Target, an archaeal DUF86 domain-containing protein: MSERSISMYLADMLEAVDRICDYTSEMKYSSFSENDMVVDAVLRNLEVLGEAARYVPSETRNKYAEIPWTSLVGLRNIVIHHYHGVDLENIWQIARKDLPPLRKILKAALAEQE

Starting binder, a nanobody: QVQLQESGGGLVQAGGSLRLSCAASGITFSLINVAWYRQTPGKQRERIAIIRMDGSISYVDSVKGRFTISRDDAKNTMYLQMNSLIPEDTAVYYCNLFSDLLGELKDFWGRGTQVTVSS

Predicted complex (target, then binder):
Amino acid sequence: MSERSISMYLADMLEAVDRICDYTSEMKYSSFSENDMVVDAVLRNLEVLGEAARYVPSETRNKYAEIPWTSLVGLRNIVIHHYHGVDLENIWQIARKDLPPLRKILKAALAEQE
Amino acid sequence: QVQLQESGGGLVQAGGSLRLSCAASGITFSLINVAWYRQTPGKQRERIAIIRMDGSISYVDSVKGRFTISRDDAKNTMYLQMNSLIPEDTAVYYCNLFSDLLGELKDFWGRGTQVTVSS
Repeated sequence: MSERSISMYLADMLEAVDRICDYTSEMKYSSFSENDMVVDAVLRNLEVLGEAARYVPSETRNKYAEIPWTSLVGLRNIVIHHYHGVDLENIWQIARKDLPPLRKILKAALAEQE
Repeated sequence: QVQLQESGGGLVQAGGSLRLSCAASGITFSLINVAWYRQTPGKQRERIAIIRMDGSISYVDSVKGRFTISRDDAKNTMYLQMNSLIPEDTAVYYCNLFSDLLGELKDFWGRGTQVTVSS
């Protein structure tokens, strides 16, 4: 896989994370859990994040070991479980606690690739 | 693959100073939580200093004011400056990197470096 293709997938990951962080930044959990549009937007971008991560080859994953690759690739399963019997508290924790640090990591990785 | 190597240990007289270094390949220190641990024979490994991704720093009471954790992002190296050493500081010192983003535990260890403080 070329370096240009890798940076494209890292940029897609970063964009998805940026959107989720922006969509949820001014909310409380109670507002989030009652807002179907925001919940759906967050879930859609978690799918995009996981799909982009899936295309990143193992050599690049090893280079950026601080990125939680296994969990990112598995995000599609988390979204599927949401639609079948959902843990919105888990989705909220991902959006507010896990993704902001990941945003910083992805920015640094993308800058190195460009 | 992540590799960590400590250096700077050795024998020092009480009241002296040492600076430990931890160099990494395969991971960037500024993008993960970093810590120093120490272990004396027969005891559990204890975390003595930590610098988190957000820059916050904590120490255990026994080293506060004497030890300083730092990192040099340009060299991808973490340091532990140890001043006013006492014989109770004698231990193997370990570099540790950790995180649990998205529930995925990252936990990486160096091989350790011996520090011996003589009276």

The site spans the target's mostly loop stretch from N62 to L72 and helical residues between I94 and A108. Numbering runs sequentially along each chain, not by an antibody scheme. All structures and binding effects here are computed, not measured. Each step edits the binder and is compared with the best design so far.

## Step 1

Q: In CDR1, F29 has no steady contact and L31 rests against target I105. What does F29I+L31F do?

A: The pair is predicted to be helpful and is carried forward. F31 reaches target K104, I105 and A108, while I29 stays uninvolved and binder M53 loses target P101. The ring may cover more of the helix, though neither edit is tested alone.

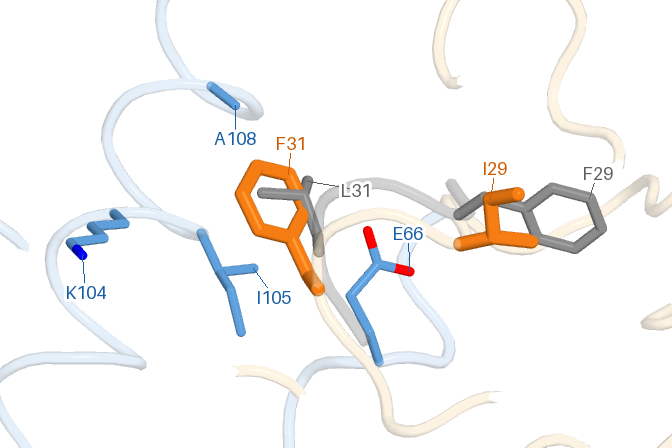
L31F+F29I with target E66, K104, I105 and A108; close-ups show old side chains gray, new ones orange and target residues blue. Throughout, dashed lines are the polar contacts of just the one model drawn; the text counts only contacts that most of the models share.

## Step 2

Q: Binder F31 lies against target K104, I105 and A108, and L101, in CDR3, against target P68 and P101. How does F31W+L101Y fare?

A: It is predicted to be very damaging, leaving no reliable binding pose. One or both larger rings may not fit.

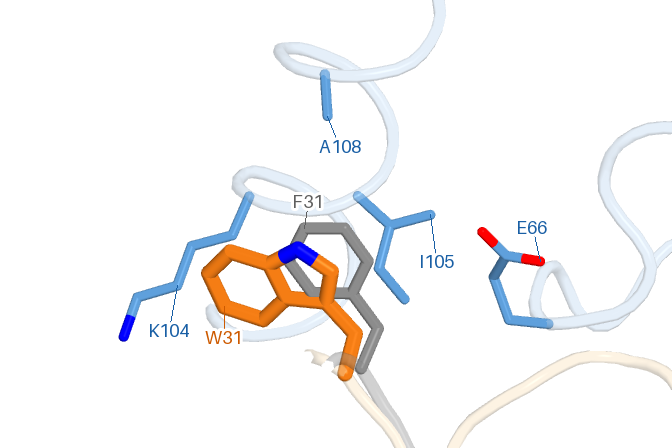
F31W overlaid on the earlier pose, with target E66, K104, I105 and A108.

## Step 3

Q: What about T28H+F31V+L101M+L102Y? Binder T28 grazes target E66, F31 meets the I105 helix and L101 the prolines. Binder L102 nestles among target P68, S71, L72, I94 and D98, with backbone hydrogen bonds to S71 and D98.

A: The set is predicted to be severely harmful, and its placement is uncertain. Tyrosine could overfill the leucine's niche, but the other edits may share the blame.

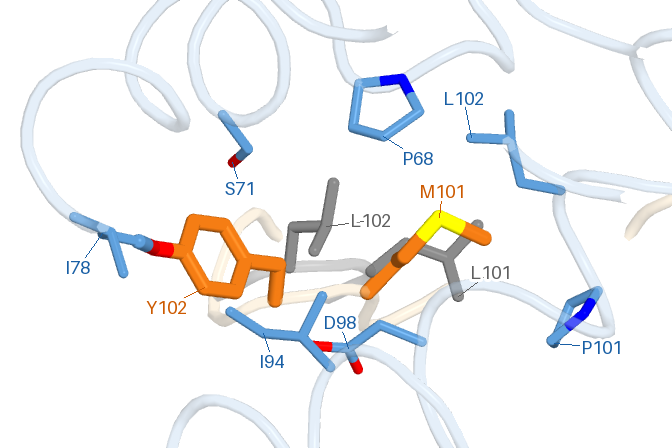
L102Y+L101M with target P68, S71, I94, D98 and P101.

## Step 4

Q: Binder G103 brushes target S71, and K106 hydrogen-bonds to the backbone of target A65 and I67. What follows from G103L+K106I?

A: The change is predicted to be highly damaging, with no dependable pose. Isoleucine lacks the amino group that lysine can offer to backbone carbonyls, a plausible cause.

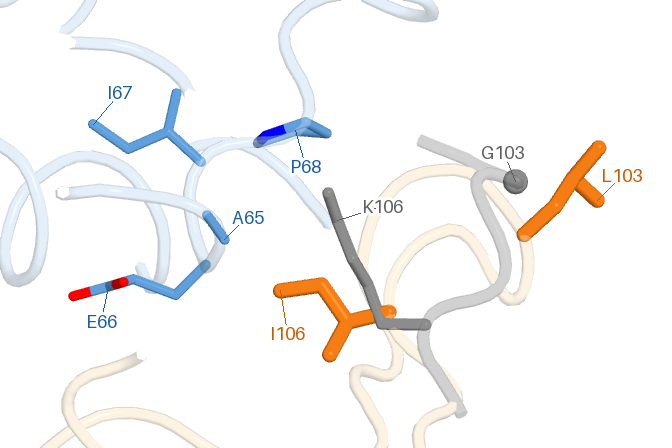
K106I+G103L with target A65, E66, I67 and P68.

## Step 5

Q: Binder L102 fills the niche by target L72 and I94, while K106 bonds to the target's loop backbone. How does L102I+K106L compare?

A: It is predicted to be very harmful, and the binder cannot be placed reliably. Leucine cannot replace lysine's side-chain bonds, and isoleucine's earlier branch may suit the niche poorly.

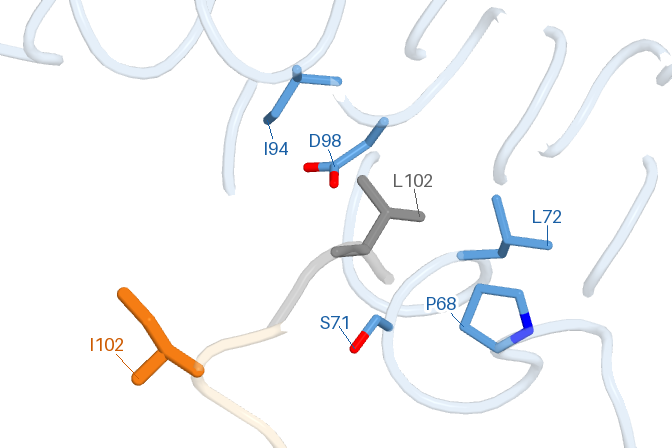
L102I overlaid on the earlier pose, with target P68, S71, L72, I94 and D98.

## Step 6

Q: Binder G26 skims target N62, K63 and A65, T28 skims target E66, and G103 target S71. D107 has no steady partner. What does G26A+T28N+G103N+D107N bring?

A: This set is predicted to be advantageous and is kept. A26 forms a backbone-to-backbone hydrogen bond with target A65, N28 a backbone hydrogen bond with target E66, and binder L101 gains target D98. N103 and N107 remain peripheral. CDR1 probably sits better along the target loop, but no single edit can be credited.

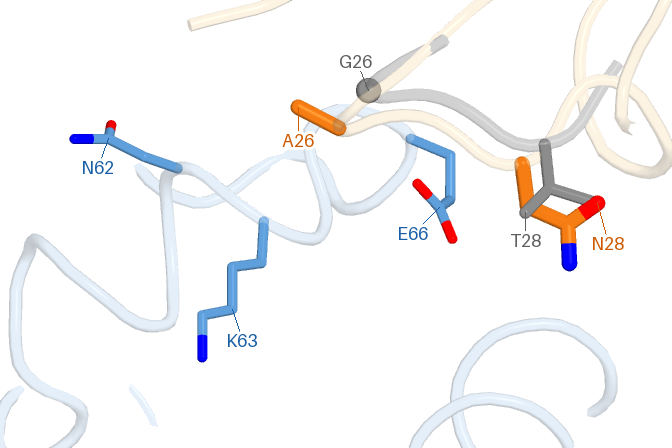
G26A+T28N with target N62, K63 and E66.

## Step 7

Q: Binder I27 leans on target A65 and E66, and K106 touches A65 and bonds to its backbone. What is the effect of I27V+K106N?

A: The pair is predicted to be severely damaging, yielding no trustworthy pose. Both side chains shorten, and asparagine, though polar, may lack lysine's reach or charge.

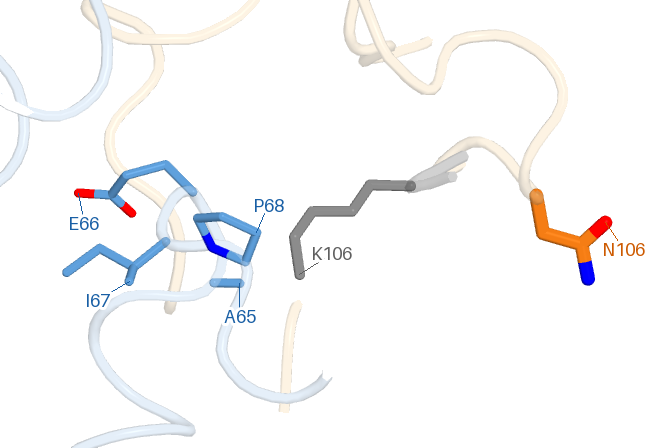
K106N overlaid on the earlier pose, with target A65, E66, I67 and P68.

## Step 8

Q: Binder A26, I27 and N28 run along target A65 and E66, while F108 makes no lasting contact. How does A26Y+I27Q+N28Q+F108P turn out?

A: It is predicted to be very harmful, with the binding mode unresolved. The CDR1 edits may disturb the backbone pairing, or proline may distort CDR3.

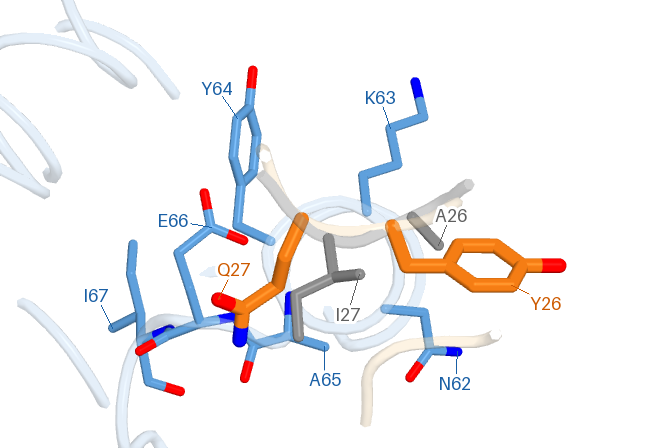
I27Q+A26Y overlaid on the earlier pose, with target N62 through I67.

## Step 9

Q: Binder F31 now touches target E66, K104, I105 and A108, and L101 touches target P68, D98, P101 and L102. What does F31L+L101M do?

A: It is predicted to be harmful. L31 retains only target E66 and I105, while M101 adds I105. Despite gains at binder M53 and K106, I27 loses target A65 and N28 its bond to E66, so a looser CDR1 may be the cost.

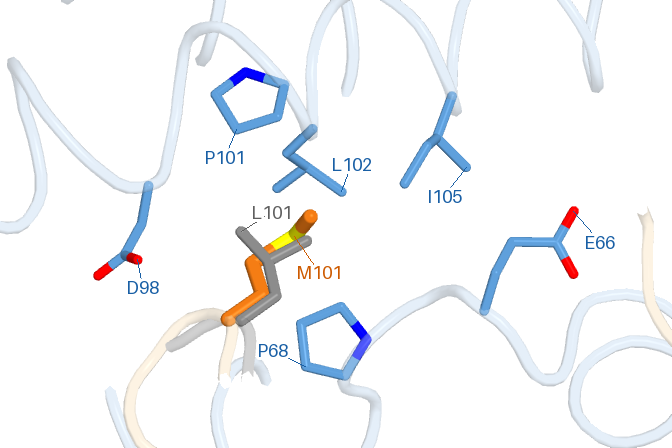
L101M with target E66, P68, D98, P101, L102 and I105.

## Step 10

Q: Binder N28 has a backbone hydrogen bond with target E66, and K106 bonds to the backbone of target A65. What comes of N28L+K106V?

A: The pair is predicted to be highly damaging, and no clear pose emerges. Nonpolar side chains probably suit this polar stretch of backbone poorly.

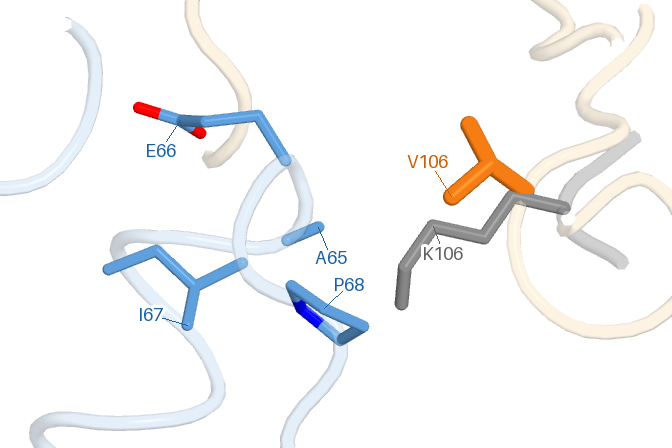
K106V overlaid on the earlier pose, with target A65, E66, I67 and P68.

## Step 11

Q: Binder F31 spans target E66 and the I105 helix, and L101 contacts target P68, D98, P101 and L102. How does F31V+L101I fare?

A: It is predicted to be helpful and is carried forward. V31 keeps target E66, K104 and I105, and I101 keeps target P68, D98 and P101. Binder M53 gains target I105, while binder L102 loses P68. The contacts do not explain the gain; perhaps compact, beta-branched side chains seat more neatly. F31V also appears in step 3, so its companions evidently matter.

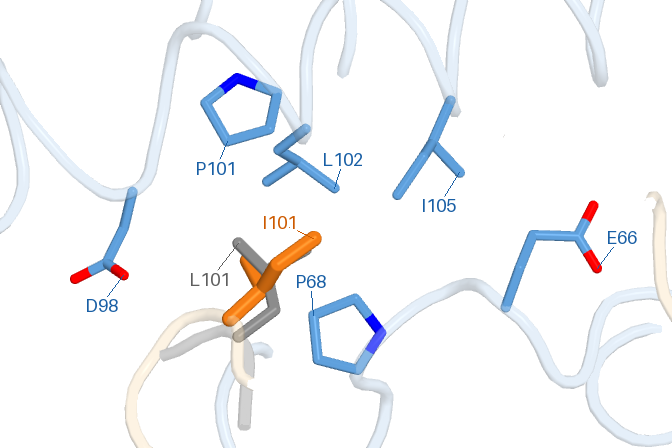
L101I with target E66, P68, D98, P101, L102 and I105.

## Step 12

Q: What about I27V+D100S+I101V+E104W? Binder I27 rests on target A65 and E66, D100 grazes target D98, and I101 meets D98 and the prolines. E104 lies against target P68, T70 and S71, hydrogen-bonding to the T70 and S71 backbone and the S71 side chain.

A: The set is predicted to be severely harmful, without a credible pose. Tryptophan cannot accept hydrogen bonds as a carboxylate does, which is one likely cause.

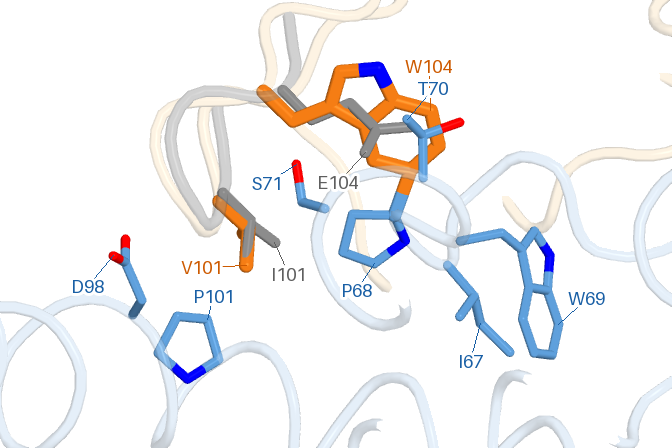
E104W+I101V with target P68, T70, S71, D98 and P101.

## Step 13

Q: Binder I27 sits against target A65 and E66, and D100 lightly touches target D98. What does I27M+D100N change?

A: It is predicted to be damaging. M27 and N100 keep the same partners, so the contacts leave the loss unexplained.

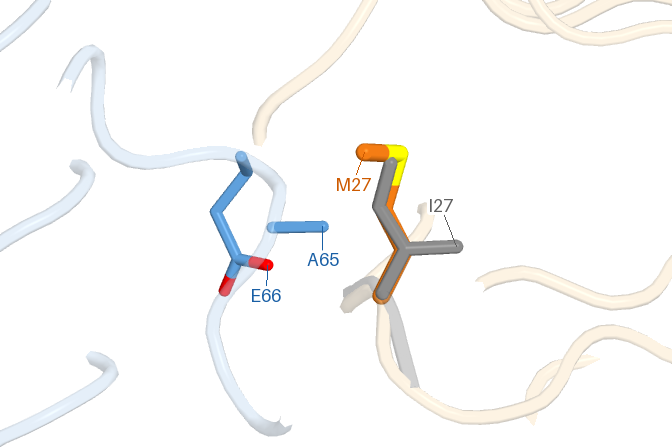
I27M with target A65 and E66.

## Step 14

Q: Binder I101 meets the target prolines, L102 fills the niche, E104 bonds to target T70 and S71, and F108 brushes target A65. How does I101M+L102G+E104A+F108Y compare?

A: It is predicted to be very damaging, with no reliable placement. Glycine and alanine presumably strip CDR3 of both hydrophobic bulk and polar anchoring.

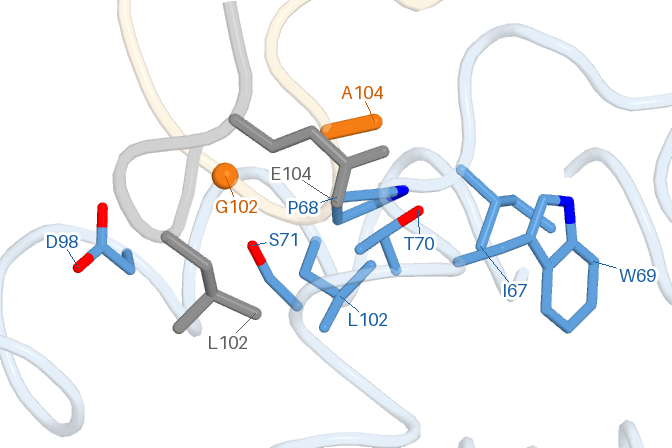
L102G+E104A overlaid on the earlier pose, with target P68, T70, S71 and D98.

## Step 15

Q: Binder L102 contacts target S71, L72, I94 and D98, and K106 bonds to the backbone of target A65 and I67. What follows from L102I+K106A?

A: The pair is predicted to be highly harmful, and the pose is uncertain. As in step 5, reshaping the leucine cannot be separated from losing the lysine.

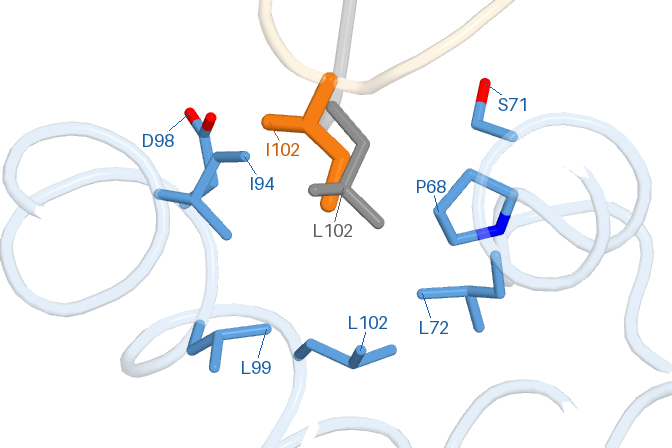
L102I with target P68, S71, L72, I94 and D98.

## Step 16

Q: Binder E104 hydrogen-bonds to target T70 and S71, and K106 to the backbone of target A65 and I67. What does E104K+K106R do?

A: It is predicted to be severely damaging. K104 only skims target T70 and S71, while R106 bonds to the backbone of target A65 and E66 and touches P68. Binder I101 loses P68, and L102 its bond to S71. The charge reversal is the likelier cause, since lysine cannot accept glutamate's hydrogen bonds.

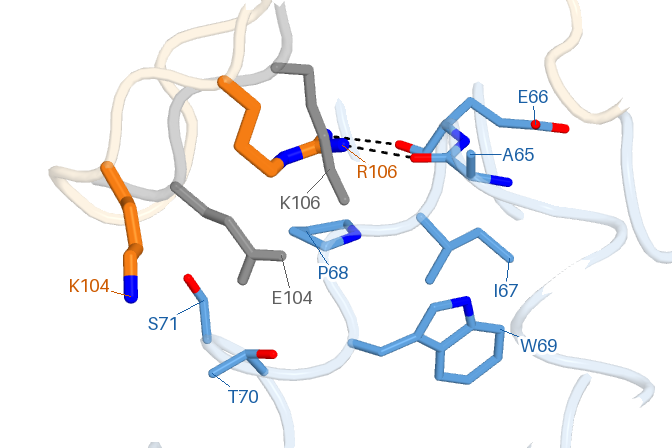
K106R+E104K with target A65 through S71.

## Step 17

Q: Binder A26 and N28 bond to target A65 and E66, V31 touches target E66, K104 and I105, and I101 target P68, D98 and P101. How does A26G+N28K+V31L+I101L turn out?

A: The set is predicted to be harmful. K28 keeps the E66 bond and adds a salt bridge to target E112, and L31 keeps valine's partners. However, G26 loses the A65 bond, and L101 cedes target P68 to binder L102. These losses may outweigh the salt bridge.

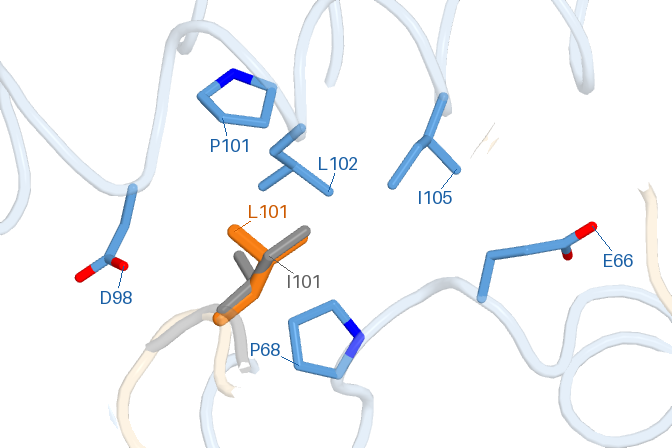
I101L with target E66, P68, D98, P101, L102 and I105.

## Step 18

Q: Binder A26 pairs backbones with target A65, which F108 just brushes. What is the effect of A26S+F108I?

A: It is predicted to be harmless but no improvement, and is not kept. S26 preserves the pairing, probably because another small side chain fits, and I108 has no steady contact. Binder N28 gains packing with target E66, while K106 loses its bond to I67.

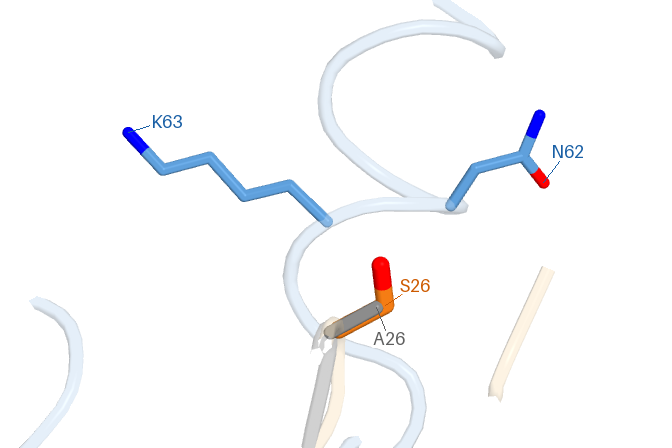
A26S with target N62 and K63.

## The final design

The overall best comes from step 11 and carries G26A+T28N+F29I+L31V+L101I+G103N+D107N. It is predicted to bind far better than the start, with a confidently modelled interface.

Final sequence: QVQLQESGGGLVQAGGSLRLSCAASAINISVINVAWYRQTPGKQRERIAIIRMDGSISYVDSVKGRFTISRDDAKNTMYLQMNSLIPEDTAVYYCNLFSDILNELKNFWGRGTQVTVSS

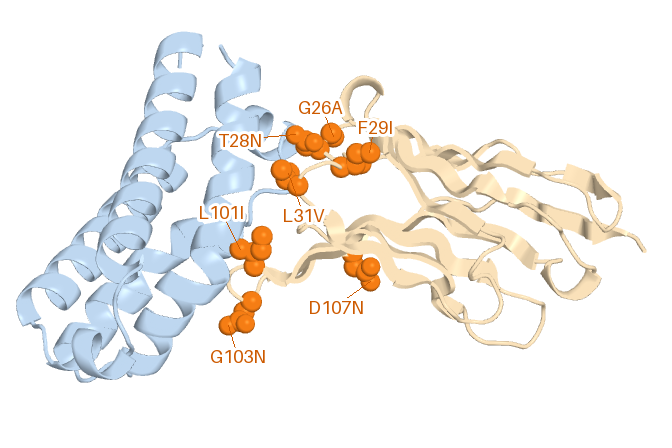
The final complex, with the target pale blue, the binder pale orange and side chains that differ from the start as orange spheres.

## What this target wants

The predictions favor a CDR3 with leucine at 102 against target L72 and I94, glutamate at 104 bonding to target T70 and S71, and lysine at 106 reaching the backbone of target A65 and I67. Every variant altering one of these fares far worse, though always alongside other edits.

In CDR1, they favor small alanine or serine at 26, isoleucine at 27 and asparagine at 28, lying along target A65 and E66. Compact hydrophobic side chains do best as a pair, with V31 facing target I105 and I101 facing target P68 and P101, while binder M53 adds cover on that helix.

The predictions argue against tryptophan at 31 combined with tyrosine at 101, resizing or reshaping L102, removing the carboxylate at 104, and short or nonpolar residues at 106.